User: What does this 78-residue minibinder look like on its target, a DinB-like domain-containing protein from unclassified Chloroflexota?

Target: MTTRTAFLERLRARGRQTRERALTVVRDLTDEQLAWRPAPTAHSIAYTLWHLARTEDHFQNDVNGKGTVWTTGGFAEKWGYPEKGVGLGWEDERAASLPMPGKQRLLQYVESVFAQADAAADSLDEVKLNEKRYSTFFGYDAILGETLLGSITHGNRHLGEMEYIKGLQGMRGSATT

Starting binder: SDEFDIAFSALSFVRNSKDSEAVKAYLRSALAELDRMFNEVKNSPDKGTRDGKIRLRNLDQAIDALLYILYKIEVRDE

Folding the sequences together gives this model.
Amino acid sequence: MTTRTAFLERLRARGRQTRERALTVVRDLTDEQLAWRPAPTAHSIAYTLWHLARTEDHFQNDVNGKGTVWTTGGFAEKWGYPEKGVGLGWEDERAASLPMPGKQRLLQYVESVFAQADAAADSLDEVKLNEKRYSTFFGYDAILGETLLGSITHGNRHLGEMEYIKGLQGMRGSATT
Amino acid sequence: SDEFDIAFSALSFVRNSKDSEAVKAYLRSALAELDRMFNEVKNSPDKGTRDGKIRLRNLDQAIDALLYILYKIEVRDE
């Protein structure tokens, strides 16, 4: 097995693990628990999961070029959300004003994106791993292997945030099992 | 722990050597030993215990770190 193939296999496994853990965190949560914010300057689990999924959606589109799930599925209109942006740099008041889509609507989007992100990672090979392509995540042309690693690191940061917020509400997260 | 000792020794060698072929050979050897240790725990009765789970996680982290470094060196050298 080549180093590139071994590295790609681990990137796939870590990405899938992070996405699966994110879904596990929210599986048993109510709409109220998803929407809860620990402070005025903090985000809810629902907002954090939406942001994570938007970033993953851009990653899969950067790889596949067939459009984000957000756009092709019309999710912005369905939820009353902006078509553009991933919540980065938004004022706390704007972030807090977004309507809670409901758990089922949130998961319809998130699960669809996660399936596409898994498929995008699976479509790579040793040659593609080292190709430069525009990365929405970085905002410039980057080697796909670095973009995929960056997406996983970003996902784990937000997974940690979601698990901590869940713990503040008295529930067990995946990090302690 | 043995897995972190292996990883830190490899990282020290990477930091202190300018011989790229020696560095890659060292990393490949360290990765092979970590992989052997991982499979030993995974295939043992200890895999489900607290200590076994911690060790498997630590081995995974060591393998991820060294494999990423080896990948970066190989890409640089092409």
């Amino acid at each position: 097995m080549t180093t590139r193939t071994a590295f790609l296999e681990r990137l796939r496994a870590r990405g899938r693990q992070t996405r699966e853990r994110a879904l596990t965190v929210v599986r048993d949560l109510t709409d109220e628990q998803l929407a809860w914010r620990p402070a005025p300057t903090a985000h809810s689990i629902a907002y954090t999961l939406w942001h994570l999924a938007r970033t993953e959606d851009h990653f899969q589109n950067d790889v596949n070029g067939k459009g984000t799930v957000w756009t092709t599925g019309g999710f912005a209109e369905k939820w009353g959300y902006p078509e553009k942006g991933v919540g980065l740099g938004w004022e706390d008041e704007r972030a807090a004003s977004l309507p809670m889509p409901g758990k089922q609507r949130l998961l319809q989007y998130v699960e669809s994106v996660f399936a596409q992100a898994d498929a995008a990672a699976d479509s790579l090979d040793e040659v593609k791993l080292n190709e430069k392509r525009y990365s929405t995540f970085f905002g410039y042309d980057a080697i796909l292997g670095e973009t995929l690693l960056g997406s996983i690191t970003h996902g784990n940061r937000h997974l940690g945030e979601m698990e901590y917020i869940k713990g503040l509400q008295g529930m067990r997260g995946s990090a302690t099992t | 722990s043995d897995e972190f000792d292996i990883a830190f020794s490899a990282l020290s060698f990477v930091r202190n050597s300018k011989d790229s072929e020696a560095v890659k050979a060292y990393l490949r050897s360290a990765l092979a030993e970590l992989d052997r240790m991982f499979n030993e725990v995974k295939n043992s009765p200890d895999k489900g215990t607290r200590d076994g789970k911690i060790r498997l996680r630590n081995l995974d982290q060591a393998i991820d770190a060294l494999l990423y470094i080896l990948y970066k060196i190989e890409v640089r050298d092409e």

Advisor: Every structure and binding effect here is computed, not measured. The binder lays its third helix against a mostly helical patch of the target. At one end, binder D60 and D64 pair with target R10 and R14. In the middle, binder L67, Y68 and Y71 gather around target F7. Further along, binder L70 and E74 meet target T3, while K72 pairs with target E146 and E78 with target R4. This design is the first incumbent, the best so far, on which mutants are built and judged.

User: Binder E78, in the terminal loop, forms a salt bridge with target R4. How does binding shift with E78R, if at all?

Advisor: Predicted binding shifts sharply downward, and no reliable pose emerges. The mutation puts a positive charge near the target's arginine, so attraction probably turns into repulsion. The incumbent stays.

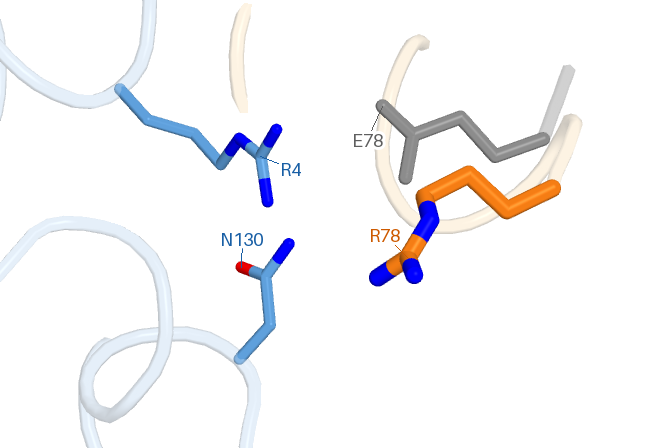
E78R is shown near target R4 and N130, with the old side chain gray, the new one orange and target residues blue. Each close-up shows one of several predicted models, with close polar atoms joined by dashes; some don't hold up in repeat predictions, and the text doesn't count them.

User: Binder L70 and E74 both rest against target T3, and E74 hydrogen-bonds to it. True or false: L70Q+E74N would boost affinity.

Advisor: False; predicted affinity falls steeply, and the binder cannot be placed with confidence. Glutamine makes a hydrophobic contact polar, and asparagine may be too short for the hydrogen bond. Either could be responsible, and neither is kept.

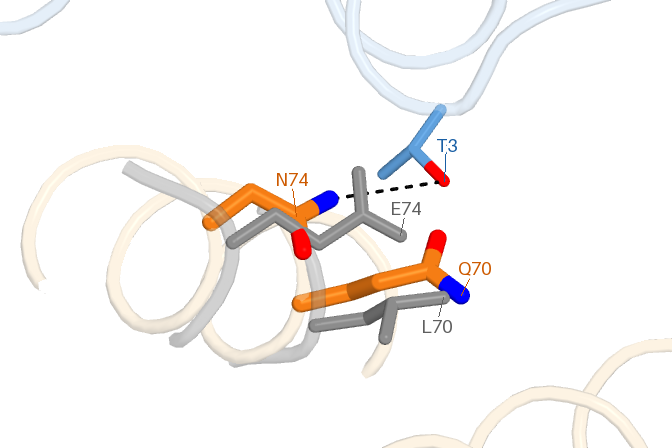
L70Q+E74N is shown with target T3.

User: Binder D60 pairs with target R10 and R14, while L67 lies against target A6, F7 and R10. Is D60F+L67I tighter or looser than the incumbent?

Advisor: Much looser in the prediction, with no dependable pose, so it is dropped. Phenylalanine cannot supply the charge those arginines likely favor, though this pair alone cannot separate that from the change at 67.

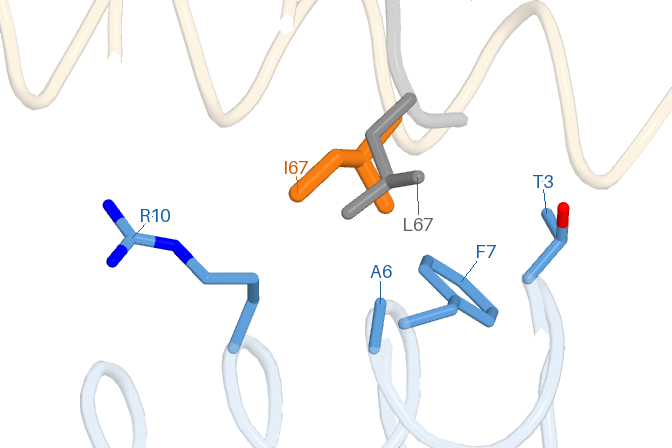
L67I is shown with target T3, A6, F7 and R10.

User: Binder I63 touches target R10, and E78 still pairs with target R4. Any binding benefit from I63L+E78R?

Advisor: None. It is a large predicted liability, and the binding mode becomes uncertain. E78R does this by itself, so all we learn about I63L is that it offers no rescue. The incumbent holds.

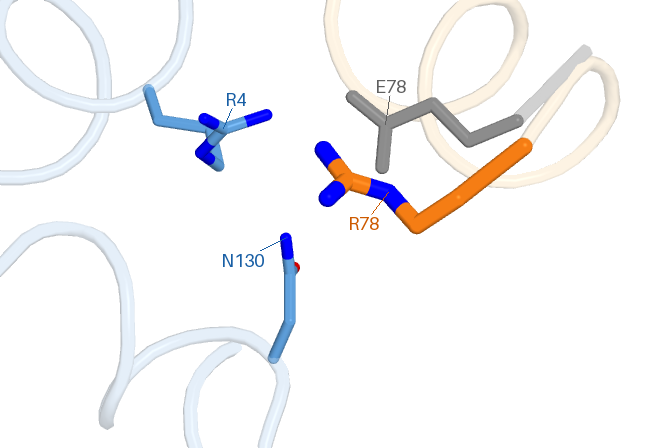
E78R is shown beside target R4 and N130.

User: Binder D5, in the first helix, has no lasting target contact. My colleague thinks D5E binds more poorly than the incumbent. Is that true?

Advisor: No, predicted binding is comparable. Glutamate keeps the charge and also stays off the target, which plausibly explains the tie. D5 remains.

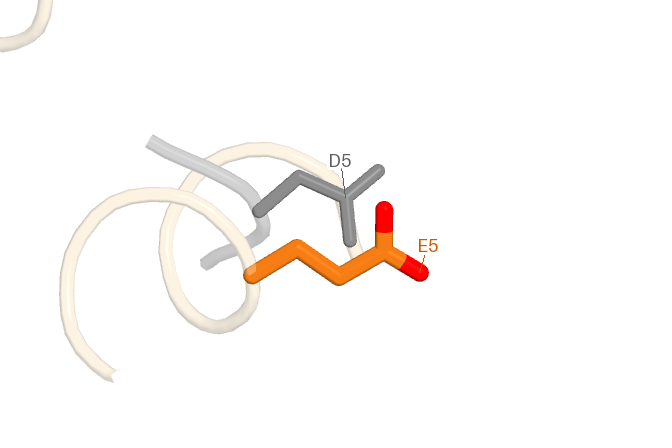
D5E is shown, with no target residue near enough to draw.

User: Binder S17 sits in a loop off the interface. Y71 packs against target R4, F7 and L129 and hydrogen-bonds to N130. Does S17T+Y71W bind more tightly?

Advisor: Yes, far more tightly by prediction, and it becomes the incumbent. T17 makes no stable contact. W71 keeps target F7, L129 and the hydrogen bond to N130, and trades R4 for I143, G145 and E146. The broader indole ring probably fills this site better while still offering a hydrogen-bond donor, although the two mutations arrive together.

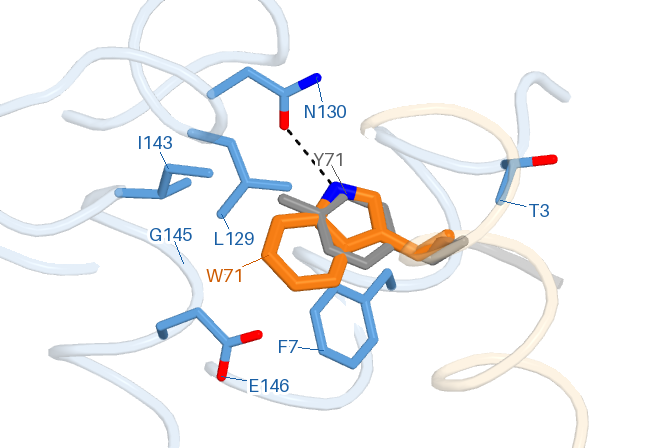
Y71W is shown among target F7, L129, N130, I143, G145 and E146.

User: With binder W71 spanning that site from target F7 to E146, how does binding shift on reverting it alone, with W71Y?

Advisor: It shifts far downward in the model. Tyrosine touches only target R4 and F7 and loses the N130 hydrogen bond; added packing of binder D60 on target R14 does not compensate. Because T17 is present in both designs, this isolates tryptophan as a major contributor. W71 stays.

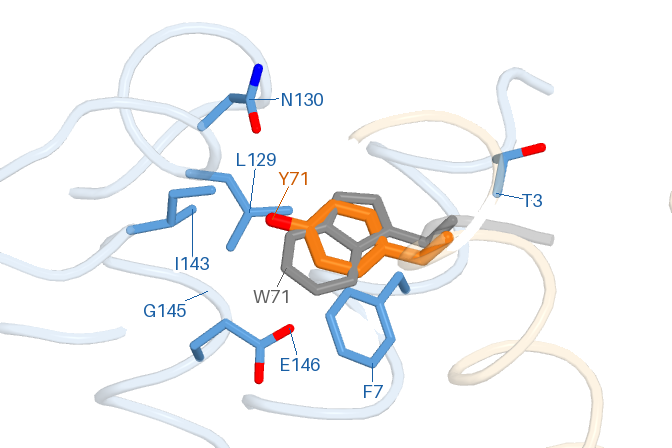
W71Y is shown among target F7, L129, N130, I143, G145 and E146.

User: Binder F4, in the first helix, makes no persistent contact with the target. True or false: F4N would raise affinity.

Advisor: True, predicted affinity goes up, and this mutant is the new incumbent. The asparagine does not engage the target either, so the contacts leave the gain unexplained.

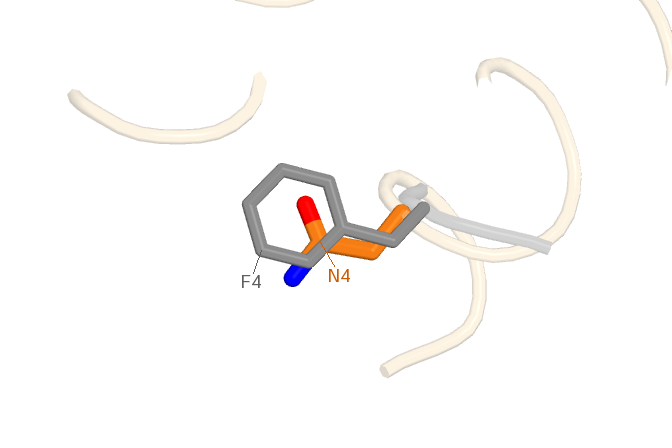
F4N is shown, with no target residue in drawing range.

User: Binder D51 belongs to the third helix but has no steady partner on the target. Is D51A tighter or looser?

Advisor: Neither; computed affinity roughly matches the incumbent's. Alanine is also out of contact, so this charge seems to matter little. The mutation is not kept.

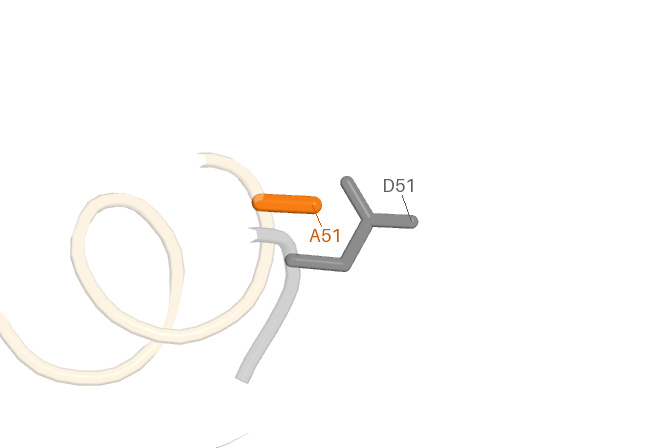
D51A is shown, with no target residue close enough to appear.

User: Binder A65 has no regular target contact, and V75 only grazes target N130 and I143. Any benefit from A65T+V75L?

Advisor: Yes, a predicted benefit, and both carry forward. T65 stays clear of the target, while L75 now packs against N130 and I143. Leucine's extra reach may help, but its effect is not separated from that of T65.

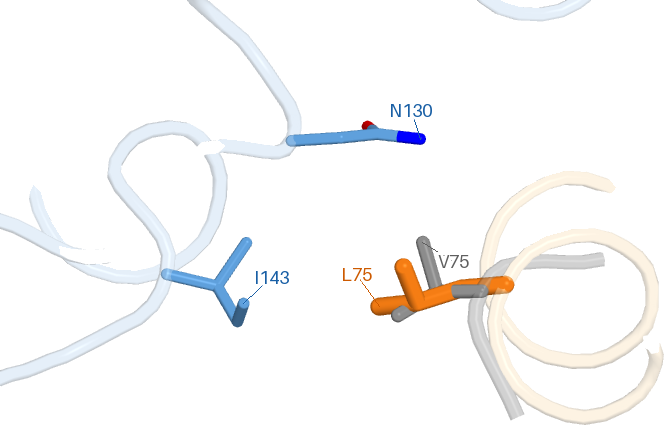
V75L is shown with target N130 and I143.

User: Binder Y68 contacts target F7, E146 and L149, with a hydrogen bond to E146. Is my colleague right that Y68R binds more poorly?

Advisor: Yes, the prediction agrees with your colleague. Arginine still touches F7 and L149 but loses E146, despite their opposite charges. Tyrosine's rigid ring likely suits those hydrophobic neighbors while holding its hydroxyl toward the glutamate. Y68 stays.

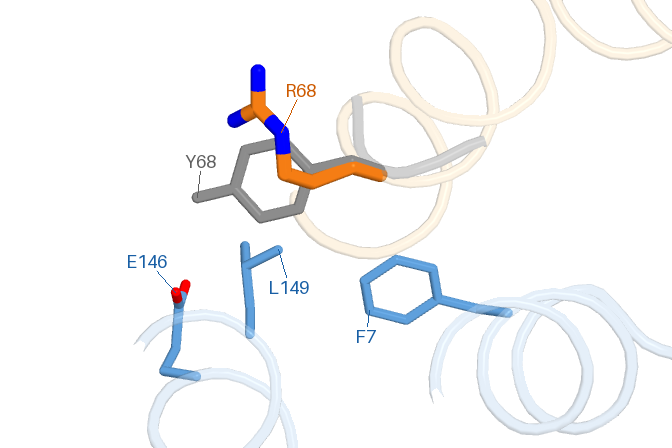
Y68R is shown with target F7, E146 and L149.

User: Binder L67 lies against target A6, F7 and R10, and L75 against target N130 and I143. Does L67I+L75T bind more tightly than the incumbent?

Advisor: Yes, it is modelled as tighter and takes over. I67 keeps A6 and F7 but releases R10. T75 exchanges packing for a hydrogen bond to N130, and binder W71 now packs on N130 too. A small hydroxyl side chain may suit that amide, though neither mutation is isolated. The result also points to D60F as the trouble in D60F+L67I, allowing for the different background.

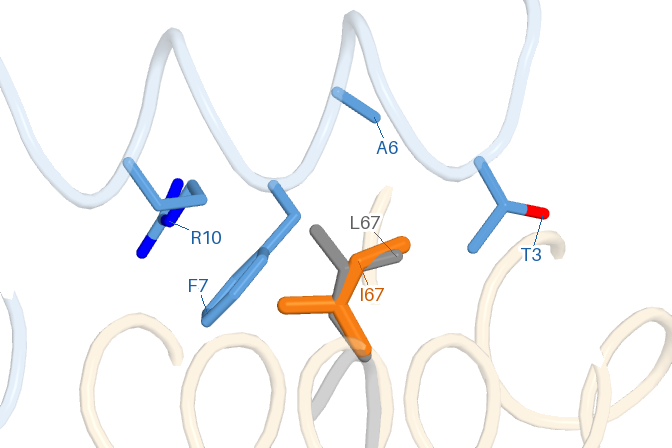
L67I is shown beside target T3, A6, F7 and R10.

User: Binder A7, in the first helix, and R50, in the third, both lack stable target contacts. How does binding shift with A7F+R50K?

Advisor: The prediction shows essentially no shift. Neither new side chain engages the target, which probably accounts for it, and the incumbent stands.

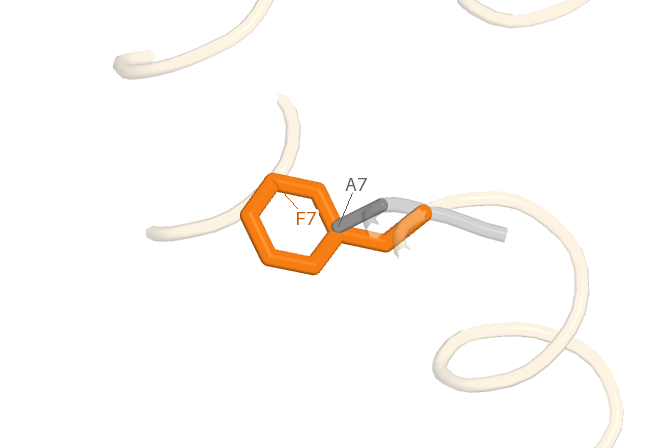
A7F is shown, with no target residue nearby to draw.

User: Binder T75 hydrogen-bonds to target N130, and E78 pairs with target R4. True or false: T75Y+E78T would boost affinity.

Advisor: False; predicted affinity stays about level, so neither is adopted. Y75 packs against target N130 and I143, T78 has no steady partner, and binder W71 stops packing on N130. Gains and losses may cancel, or the salt bridge may be dispensable. That fits E78R doing harm through repulsion more than through a lost pairing.

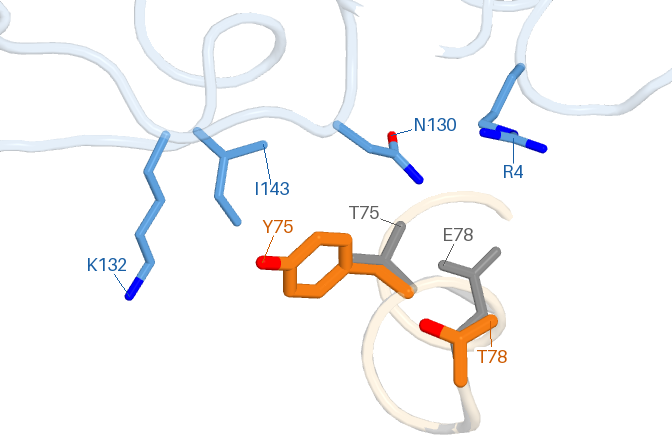
T75Y+E78T is shown with target R4, N130, K132 and I143.

User: Binder Y68 touches target F7 and L149 and hydrogen-bonds to E146, while L70 rests on target T3. Is Y68F+L70I tighter or looser?

Advisor: Far looser, as computed, and it is set aside. F68 retains F7 and L149 but loses E146, and I70 still touches T3. As with Y68R, the missing hydrogen bond is a likely cost, but isoleucine's different branching could contribute.

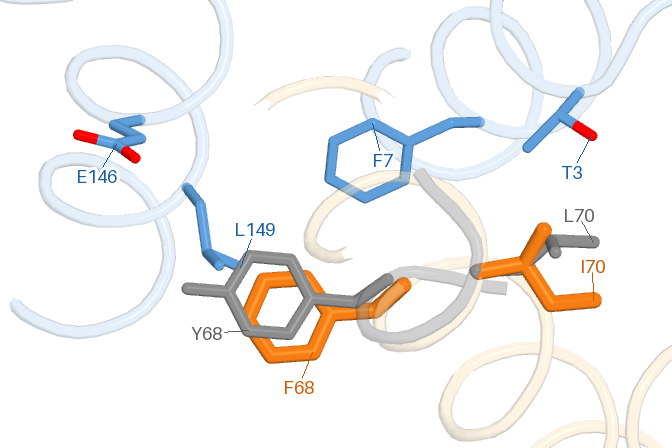
Y68F+L70I is shown with target T3, F7, E146 and L149.

User: Binder L70 sits against target T3, and K72 forms a salt bridge with target E146. Any benefit from L70M+K72P?

Advisor: None. The predicted loss is large, and no trustworthy pose remains. Proline removes the charge and probably distorts the binding helix, although methionine's share is unknown. The incumbent stays.

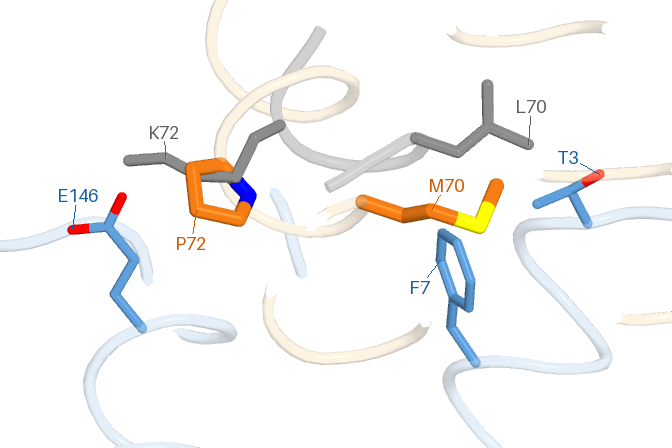
L70M+K72P is shown with target T3, F7 and E146.

User: Which design comes out best overall?

Advisor: The one carrying F4N+S17T+A65T+L67I+Y71W+V75T relative to the start. It is predicted to bind far better, with a confidently modelled interface.

Final binder: SDENDIAFSALSFVRNTKDSEAVKAYLRSALAELDRMFNEVKNSPDKGTRDGKIRLRNLDQAIDTLIYILWKIETRDE

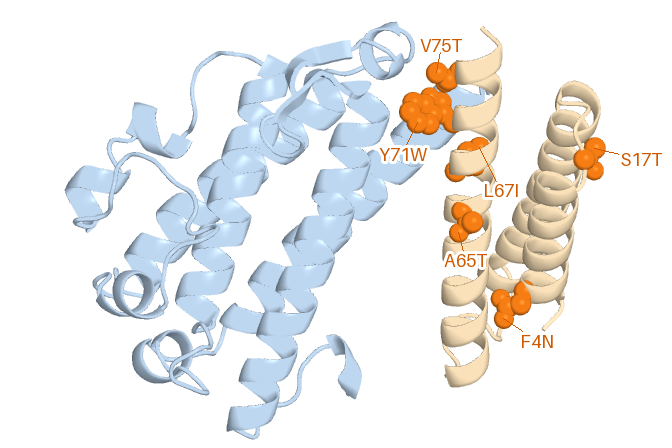
The final complex is shown with the target pale blue, the binder pale orange and side chains that differ from the start as orange spheres.

User: So what does this target want from a binder?

Advisor: The predictions favor an unbroken helix with a hydrophobic center and polar partners around it. The clearest preference is tryptophan at binder position 71, reaching from target F7 to I143, G145 and E146 and hydrogen-bonding to N130. Beside it, they favor tyrosine at 68, whose ring meets target F7 and L149 while its hydroxyl reaches E146. Isoleucine at 67 covers target A6 and F7. Position 75 accommodates several side chains, with the best design using threonine to bond to target N130.

Around that center, the favored design keeps acidic D60 and D64 facing target R10 and R14, I63 against R10, K72 paired with E146, and L70 and E74 on T3. These rest on weaker evidence, since none is changed alone and D64 is never varied. Away from the interface, most changes appear neutral, and the predicted gain from F4N has no explanation in the contacts.

The predictions argue against arginine at 78 near target R4, reverting 71 to tyrosine, and giving up the hydroxyl-bearing ring at 68. Less directly, they also discourage replacing the acid at 60, disturbing L70, or putting proline in the binding helix.